The target was the ribosomal silencing factor RsfS from Erysipelothrix.

Target sequence (residues cited without a prefix): MELLELIKKTMEDKKAHDVVVVDFKNTSPICDYFVICDASNARQVNAISEAIDEAVSKQGYAIRRSDSKTDSPWILLDAGDVVAHVFLTEERQRYNLEKLYAEYISQ

Starting antibody Fv (heavy chain H: and light chain L:, each numbered sequentially): VH: QVQLQQSGPRLVRPSQTLSLTCAISGDSINSGWALWSWIRQSPSRGLEWLGRTSARRPGANDYAVSVKSRITVNPDTSRNQFTLQLNSVTPEDTALYYCARNPGGPRSAIPPYFAYWGQGTLVTVSS VL: QSALTQPASVSGSPGQSITISCTGTSSDGGFIGFVNWYQQHPDKAPKVLLYEDYKRPSGVSSRFSGSKSGNTASLTISGLQAEDQADYHCSSQISGNTIVFGGGTKLTVL

A model of the two together, with the target as the first chain:
């Protein structure tokens, strides 16, 4: 399974909210894609993040989590070409990555 | 400790290319989430971000719209440095030029802030 | 003109508090992302004071605090000291990958 689709499926299977893909079309110095979601509480944020880490590692991809704290309001998972963002709902609204990168999001 | 040392000519004639180098010590240009930027400062425009590169994805740089048609920022991994080239300069490109880098780590790249700055190079564009 | 507007100057006396504003003025309703603040003494490179609206890097005094409401960010300096006399710049990422700086604010300590 392609890395992007694996991460999206994992988020969906863990009931993450509003999964959004930012496609930089190879124009970003950082990565090819962001995959963004949120959850209602820190336990769910952590559970989604652990599931992504496990699923991606099991497929043999390198992945690194930005914060090991279980109560973090924003966890970034660096899988190289794909970077996953798992937020608490309020923190997602505050960062507003979708507004910043709107030109890279398909309608 | 990360340090950025700038070099390059201080006088450039109109229509020529302004070229500056930023040498990196205390870390590698290939450092994880490092974004290597050029920023300039003038009395009329204040601080102005020009663009950035990353060794993660060479050639996929971000540039400010105001200079996008004239600017190139290149990493040089063999020399642990990065360069600015600004083509077709005019006297309005006279400014104090800085190289700068984010703290490191992924959160400081999305979006970045500038923790490390070079010493500055005043470049005058005149005939 | 810059997409971030700061007052050109502000002044205060030692021991007082002052606040510097930074407001988004772009055509997309003034939207700004996280705001960062830099202090710049004469002939020196800028130094980061705050990031992500209010967070302080290690080594920055708690006299410096920040907030953001809507598209306006504020830097507050409490217990004003003579060495706080400097230029202060805000920055943010606006739509896309563009990073912008405010025009700067000169703080005079009376």
């Amino acid at each position: 399974m392609e890395l992007l689709e694996l991460i999206k499926k994992t988020m969906e299977d863990k009931k993450a909210h509003d999964v959004v893909v930012v496609d930089f079309k190879n124009t970003s110095p950082i990565c090819d894609y962001f995959v963004i979601c949120d959850a209602s509480n820190a336990r769910q944020v952590n559970a989604i993040s652990e599931a992504i880490d496990e699923a991606v590692s099991k497929q043999g991809y390198a992945i690194r989590r930005s914060d090991s704290k279980t109560d973090s309001p924003w966890i970034l998972l660096d899988a190289g070409d794909v970077v996953a963002h798992v937020f608490l709902t309020e923190e997602r609204q505050r960062y507003n990555l979708e507004k910043l990168y709107a030109e890279y999001i398909s309608q | 400790q990360v340090q950025l040392q700038q070099s390059g000519p201080r006088l450039v004639r109109p229509s020529q290319t302004l070229s500056l180098t930023c040498a990196i010590s205390g870390d590698s240009i290939n450092s994880g989430w490092a974004l290597w930027s050029w920023i300039r400062q003038s009395p009329s425009r204040g601080l102005e971000w020009l663009g950035r590169t990353s060794a993660r994805r060479p050639g996929a740089n971000d540039y400010a719209v105001s200079v996008k048609s004239r600017i190139t920022v290149n990493p040089d991994t063999s020399r642990n440095q990065f360069t600015l080239q600004l083509n077709s300069v005019t006297p309005e490109d006279t400014a104090l030029y800085y190289c700068a880098r984010n703290p490191g780590g992924p959160r400081s790249a999305i979006p970045p802030y500038f923790a490390y700055w070079g010493q500055g190079t005043l470049v005058t564009v005149s005939s | 003109q810059s997409a971030l507007t700061q007052p050109a100057s502000v002044s205060g006396s030692p021991g007082q508090s002052i606040t510097i504003s930074c407001t988004g003025t772009s055509s997309d309703g003034g939207f700004i992302g996280f705001v960062n603040w830099y202090q710049q003494h004469p002939d020196k490179a800028p130094k980061v004071l705050l990031y992500e609206d209010y967070k302080r890097p290690s080594g920055v005094s708690s006299r410096f605090s920040g907030s953001k409401s809507g598209n306006t960010a504020s830097l507050t300096i409490s217990g004003l000291q003579a060495e706080d006399q400097a230029d202060y710049h805000c920055s943010s990422q606006i739509s896309g990958n563009t990073i912008v700086f405010g025009g700067g604010t000169k703080l005079t300590v009376l």

All structures and outcomes below were predicted by a model, and none was checked by experiment.

The variant H:R56H + H:R107W was predicted to bind worse than the starting design, which remained the reference. In CDR-H2, histidine gave up the arginine's salt bridge to D78 and its hydrogen bonds to the I30 and G80 backbone. In CDR-H3, tryptophan lay against S66 and L76, whereas H:R107 had paired with D67 and engaged W74. H:I110 also lost contact with F34 and H85, suggesting a wider disturbance.

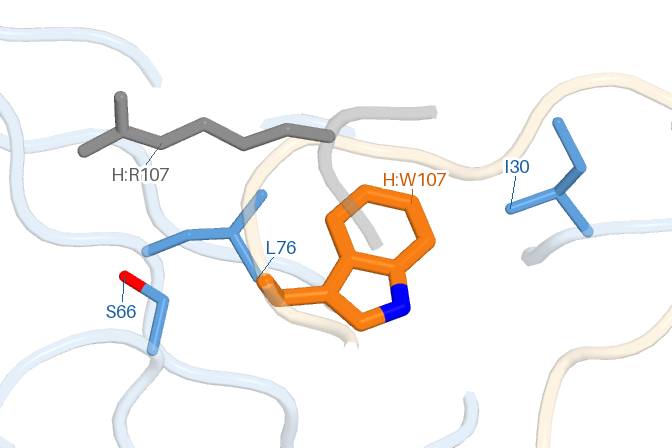
H:R107W near target I30, S66 and L76, with the old binder laid onto the new pose, the old side chain in gray, the new one in orange and target residues in blue. Dashes in these pictures mark polar contacts in a single prediction; the discussion ignores those that don't recur across predictions.

H:R57L + L:E52S was predicted to be deleterious. Leucine preserved the CDR-H2 packing against P29, I30 and C31, but could not replace the arginine's salt bridges to D32 and D81. In CDR-L2, serine lost the glutamate's hydrogen bond to Y95. Either polar loss could have accounted for the result.

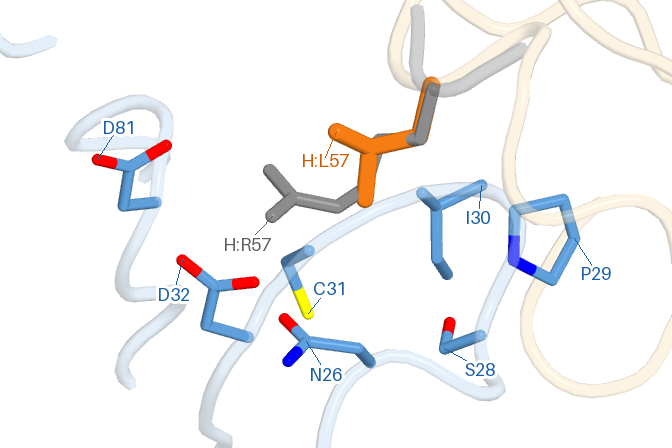
H:R57L beside target P29, I30, C31, D32 and D81.

H:R56V was predicted to be neutral and was not adopted. Valine made no lasting contact with the target, so the arginine's bonds to D78, I30 and G80 appeared dispensable. This pointed toward H:R107W as the costly swap in the first variant, although a penalty specific to histidine could not be excluded.

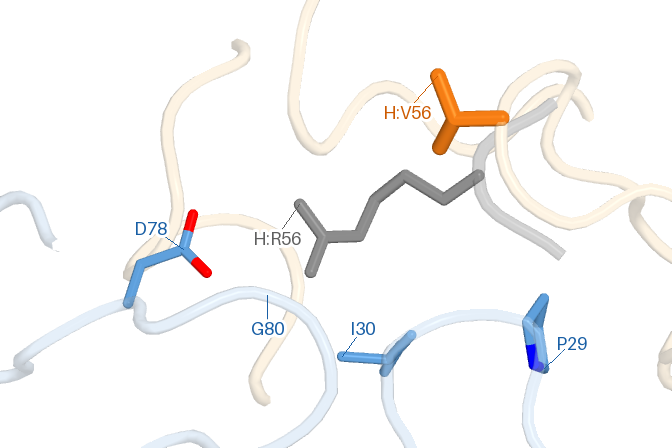
H:R56V with target P29, I30, D78 and G80.

H:P106L + L:F34P was predicted to stabilize the complex and became the reference. In CDR-H3, proline had rested on L76, whereas the longer leucine also reached D78 and V83 on the target's strands. In CDR-L1, the new proline kept the phenylalanine's contact with Y95 but not with R94, and H:R107 shifted its hydrogen bond from the W74 backbone to Y95. Fuller coverage of the strands was a plausible cause, but the swaps were not tested separately.

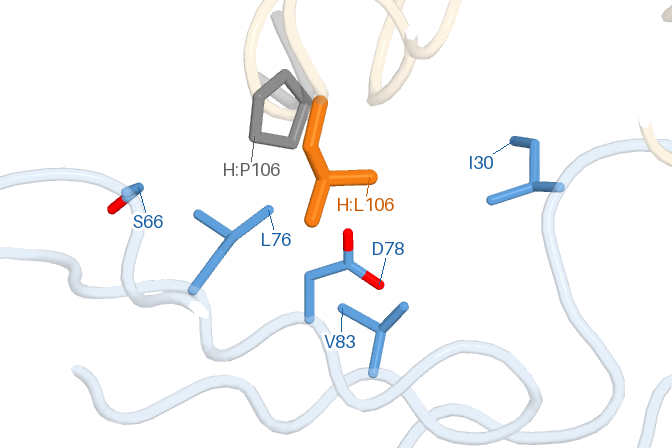
H:P106L facing target L76, D78 and V83.

With L:N97M, predicted binding was about the same, and the reference stood. The CDR-L3 asparagine had only grazed F24, Y101 and Y104, while methionine settled against these rings and S28. A flexible nonpolar side chain generally suits aromatic neighbors, but here the added contact brought no evident benefit.

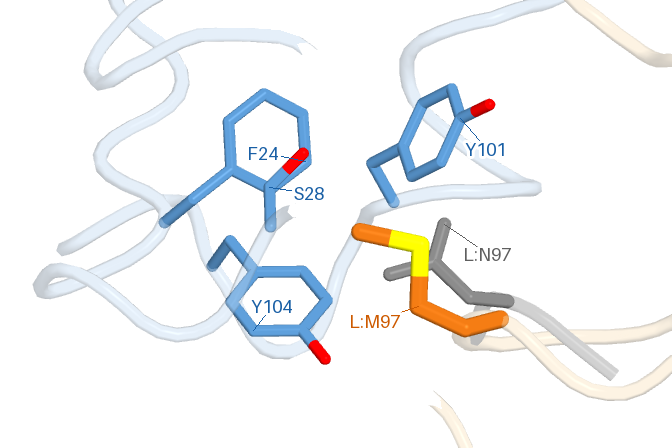
L:N97M among target F24, S28, Y101 and Y104.

L:F31S + L:N97L was less likely to bind, by the model. Leucine met F24, Y101 and Y104 much as methionine had. In CDR-L1, phenylalanine had covered N96, K99 and L100, whereas the small, polar serine only brushed N96 and K99. Given the neutral methionine variant, loss of this cover was the more probable cause.

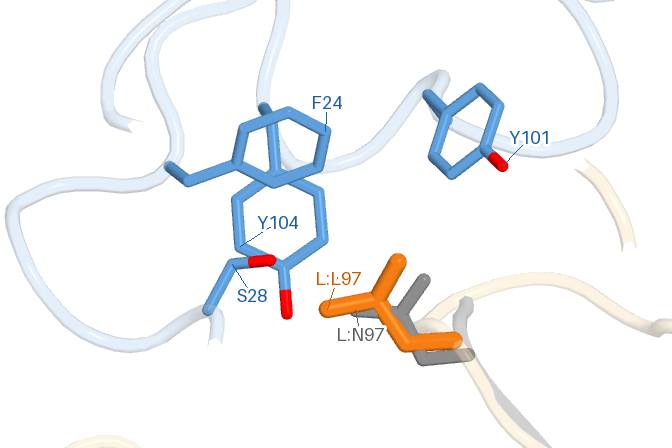
L:N97L with target F24, S28, Y101 and Y104.

H:W33N + H:R57Y was predicted to destabilize the complex. The CDR-H1 tryptophan had lain against I30 and D78 and hydrogen-bonded to D78, which asparagine scarcely reached. Tyrosine retained the packing on P29, I30 and C31, but offered only a hydrogen bond to D81 in place of salt bridges to D32 and D81. As with H:R57L, the acidic pair lost its countercharge, and again a second swap obscured the cost.

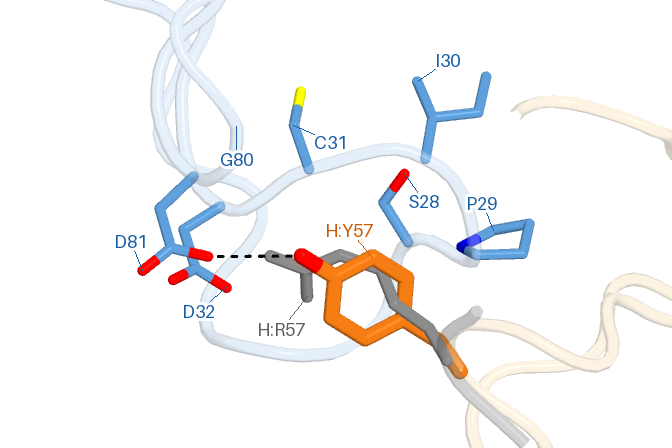
H:R57Y beside target P29, I30, C31, D32 and D81.

The variant H:L106Y + L:D28W was predicted to bind worse. Tyrosine kept L76 and D78 but left V83, extending to R64 and S66 and hydrogen-bonding to R64. In CDR-L1, tryptophan lay on K99 and L100, where aspartate had only skimmed K99. H:R107 meanwhile lost its bond to Y95, and L:Y54 its contact with R94, so the larger rings may have gained surface at the expense of fit elsewhere.

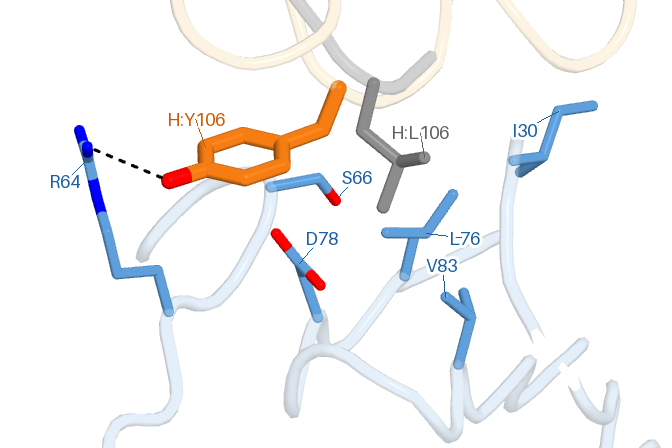
H:L106Y with target R64, S66, L76, D78 and V83.

H:L35I + L:D28Y was predicted to be deleterious. The CDR-H1 leucine had rested against P29 and I30, whereas isoleucine, which branches closer to the backbone, made only glancing contact with I30. Tyrosine found no stable partner and removed a negative charge near K99. Either change could have contributed, and a restored salt bridge between H:R56 and D78 did not compensate.

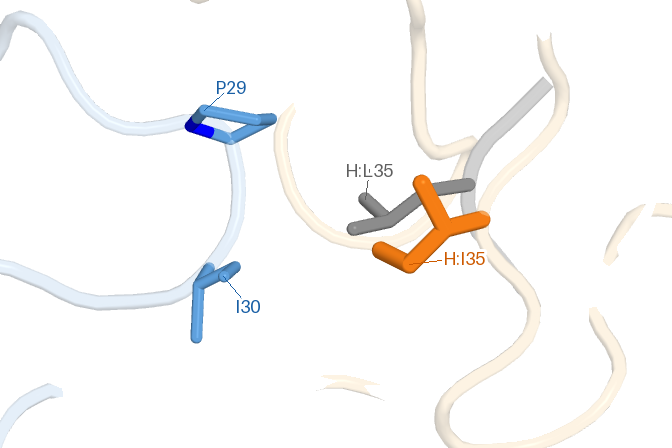
H:L35I next to target P29 and I30.

H:R52F + L:G96R was predicted to be beneficial and was carried forward. In CDR-H2, phenylalanine packed against P29, which arginine had hardly touched, giving the proline ring an aromatic partner. In CDR-L3, arginine kept the glycine's backbone hydrogen bond to L100, stretched across F24, T27, S28, Y101 and Y104, and hydrogen-bonded to T27 and Y104. Both swaps added contact, so this variant alone could not apportion the gain.

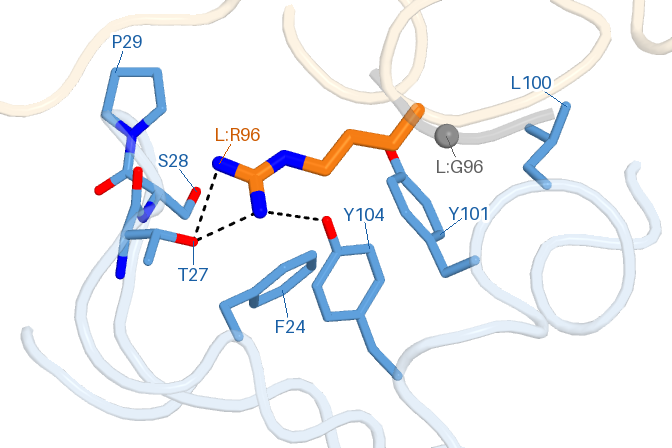
L:G96R among target F24, T27, S28, L100, Y101 and Y104.

The single swap L:R96F made binding less likely, by the model. Phenylalanine retained the backbone bond to L100 and most of the packing, but lost contact with T27 and the hydrogen bond to Y104. A rigid ring with no hydrogen-bonding group may have fitted this partly polar site poorly.

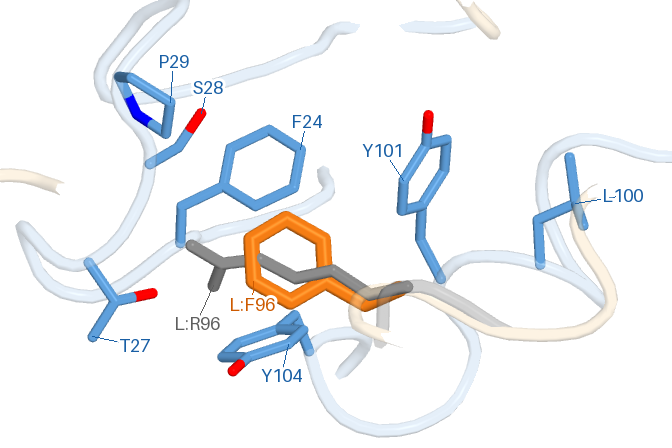
L:R96F with target F24, T27, S28, L100, Y101 and Y104.

H:F52V + H:R107F was predicted to destabilize the complex. The shorter valine no longer reached P29. Phenylalanine at H:107 abandoned the arginine's contacts with W74 and Y95 and lay against I30 instead, while H:L106 came away from L76 and D78. This suggested a shift of CDR-H3 on the target, in addition to the loss at P29.

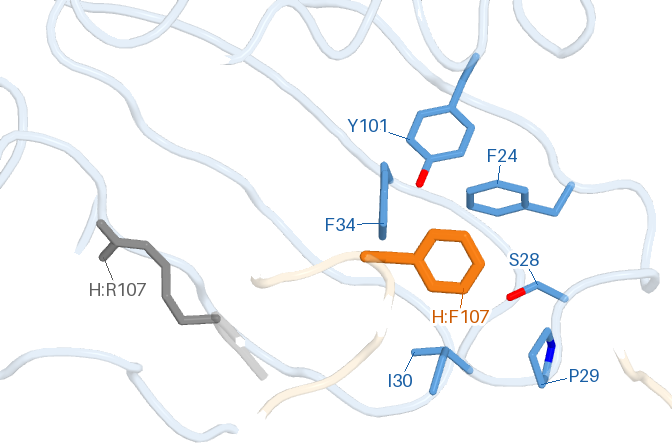
H:R107F near target P29, I30, F34 and Y101, with the old binder laid onto the new pose.

H:P111I was predicted to bind better and became the reference. This CDR-H3 proline had made no persistent contact, whereas isoleucine packed against W74 and Y95. Its neighbors also closed in, H:I110 on W74 and L76 and H:R107 on L76, although H:W33 lost its hydrogen bond to D78. The gain belonged to this swap alone, and probably reflected burial of the target's aromatic surface, perhaps helped by release of the proline's backbone constraint.

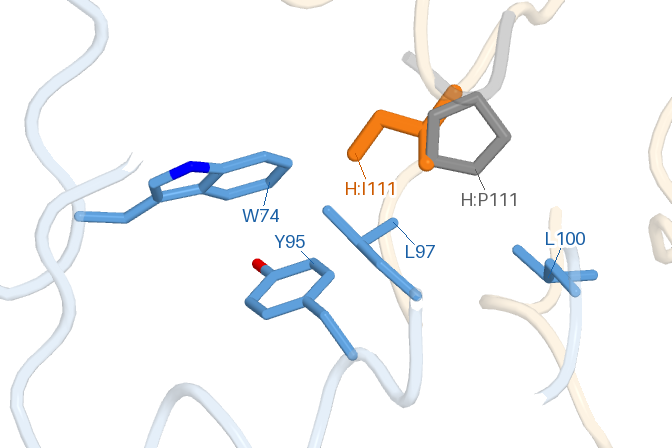
H:P111I facing target W74, Y95, L97 and L100.

The reversion L:R96G was predicted to be neutral, and arginine stayed in the reference. Glycine kept only the backbone bond to L100, so the arginine's extensive side-chain contacts apparently added little in this background. By inference, H:R52F was the likelier source of the earlier joint gain, and L:R96F had suffered more from the ring's presence than from the missing hydrogen bonds.

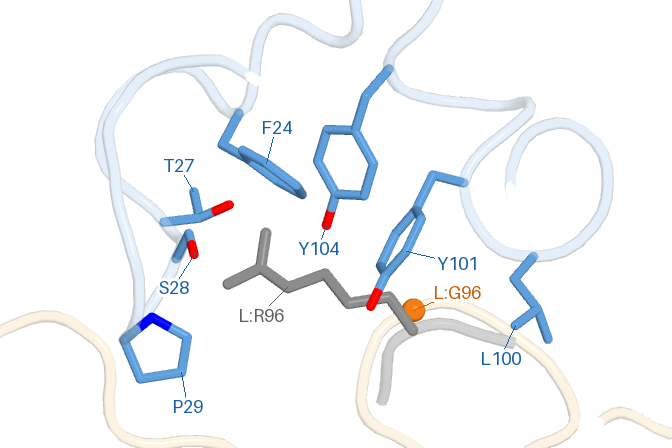
L:R96G with target F24, T27, S28, L100, Y101 and Y104.

H:R107Y + L:R96G left predicted binding about the same and was not adopted. Tyrosine lost the arginine's bond to Y95, but stayed on W74 and L76, hydrogen-bonded to their backbone and reached S66 and D67. Glycine again held only the L100 backbone. Unlike tryptophan and phenylalanine at H:107, tyrosine preserved contact with W74, which may explain why it was tolerated, although the backgrounds and accompanying swaps differed.

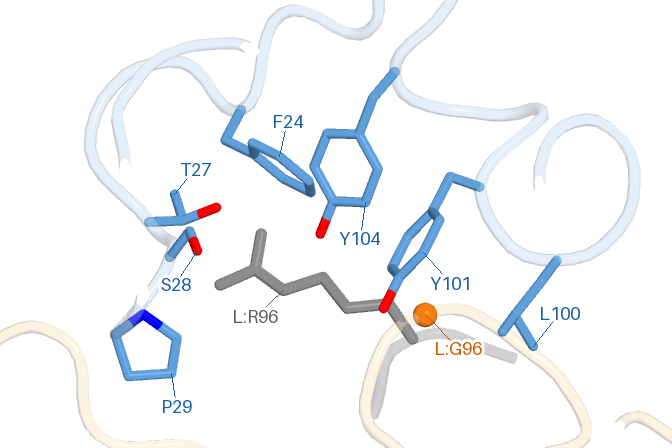
L:R96G in the double variant, near target F24, T27, L100, Y101 and Y104.

L:S95K was predicted to neither stabilize nor destabilize the complex appreciably, and the reference was kept. The CDR-L3 serine had lightly touched L100, and lysine merely skirted L100 and E103. No salt bridge formed with the glutamate, consistent with a position at the rim of the interface.

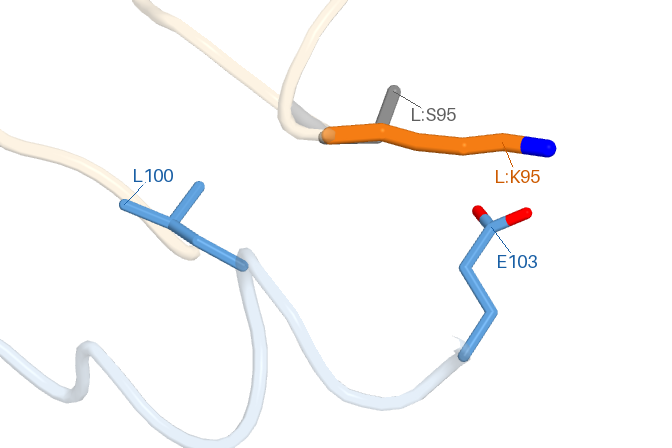
L:S95K near target L100 and E103.

The best design overall carried H:R52F + H:P106L + H:P111I + L:F34P + L:G96R. It was predicted to bind far better than the starting design, and its interface was modeled with confidence.

Its sequence was: VH: QVQLQQSGPRLVRPSQTLSLTCAISGDSINSGWALWSWIRQSPSRGLEWLGFTSARRPGANDYAVSVKSRITVNPDTSRNQFTLQLNSVTPEDTALYYCARNPGGLRSAIIPYFAYWGQGTLVTVSS VL: QSALTQPASVSGSPGQSITISCTGTSSDGGFIGPVNWYQQHPDKAPKVLLYEDYKRPSGVSSRFSGSKSGNTASLTISGLQAEDQADYHCSSQISRNTIVFGGGTKLTVL

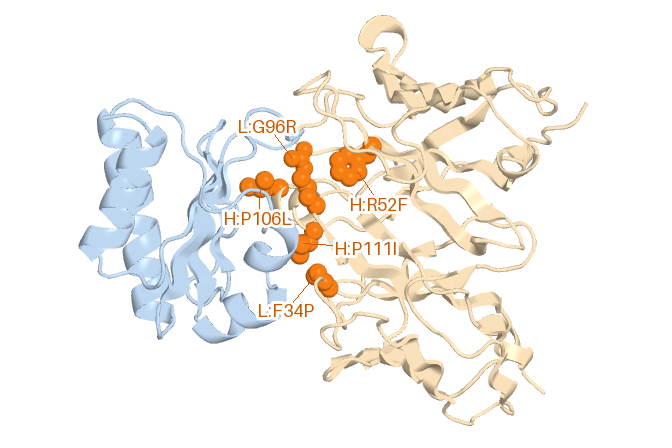
The whole final complex, with the target in pale blue, the binder in pale orange and the side chains that differ from the start as orange spheres.

Taken together, the predictions favored a binder that covered the hydrophobic face of RsfS with aliphatic CDR-H3 side chains: leucine at H:106 against L76 and V83, isoleucine at H:110 across F34, W74, L76, H85 and L97, and isoleucine at H:111 against W74 and Y95. Only H:P111I was isolated as beneficial. H:107 accepted arginine or tyrosine, both of which combined packing on W74 with hydrogen bonding. Around the target's P29 loop, paired swaps supported aromatic residues at H:33 and H:52, leucine at H:35, and arginine at H:57 opposite D32 and D81. In the favored light chain, L:P34 and L:E52 met Y95, the acidic L:D53 and L:D28 paired with R94 and K99, and either arginine or glycine at L:96 supplied the backbone bond to L100.

The predictions disfavored phenylalanine at L:96. They also disfavored variants that shortened H:33, H:52 or L:31, removed the charge at H:57, put large rings at H:106 or L:28, or placed tryptophan or phenylalanine at H:107, though each of these changes came with a second swap. Side-chain contacts at H:56, L:95 and L:97 appeared to matter little, so more contact did not by itself mean better predicted binding.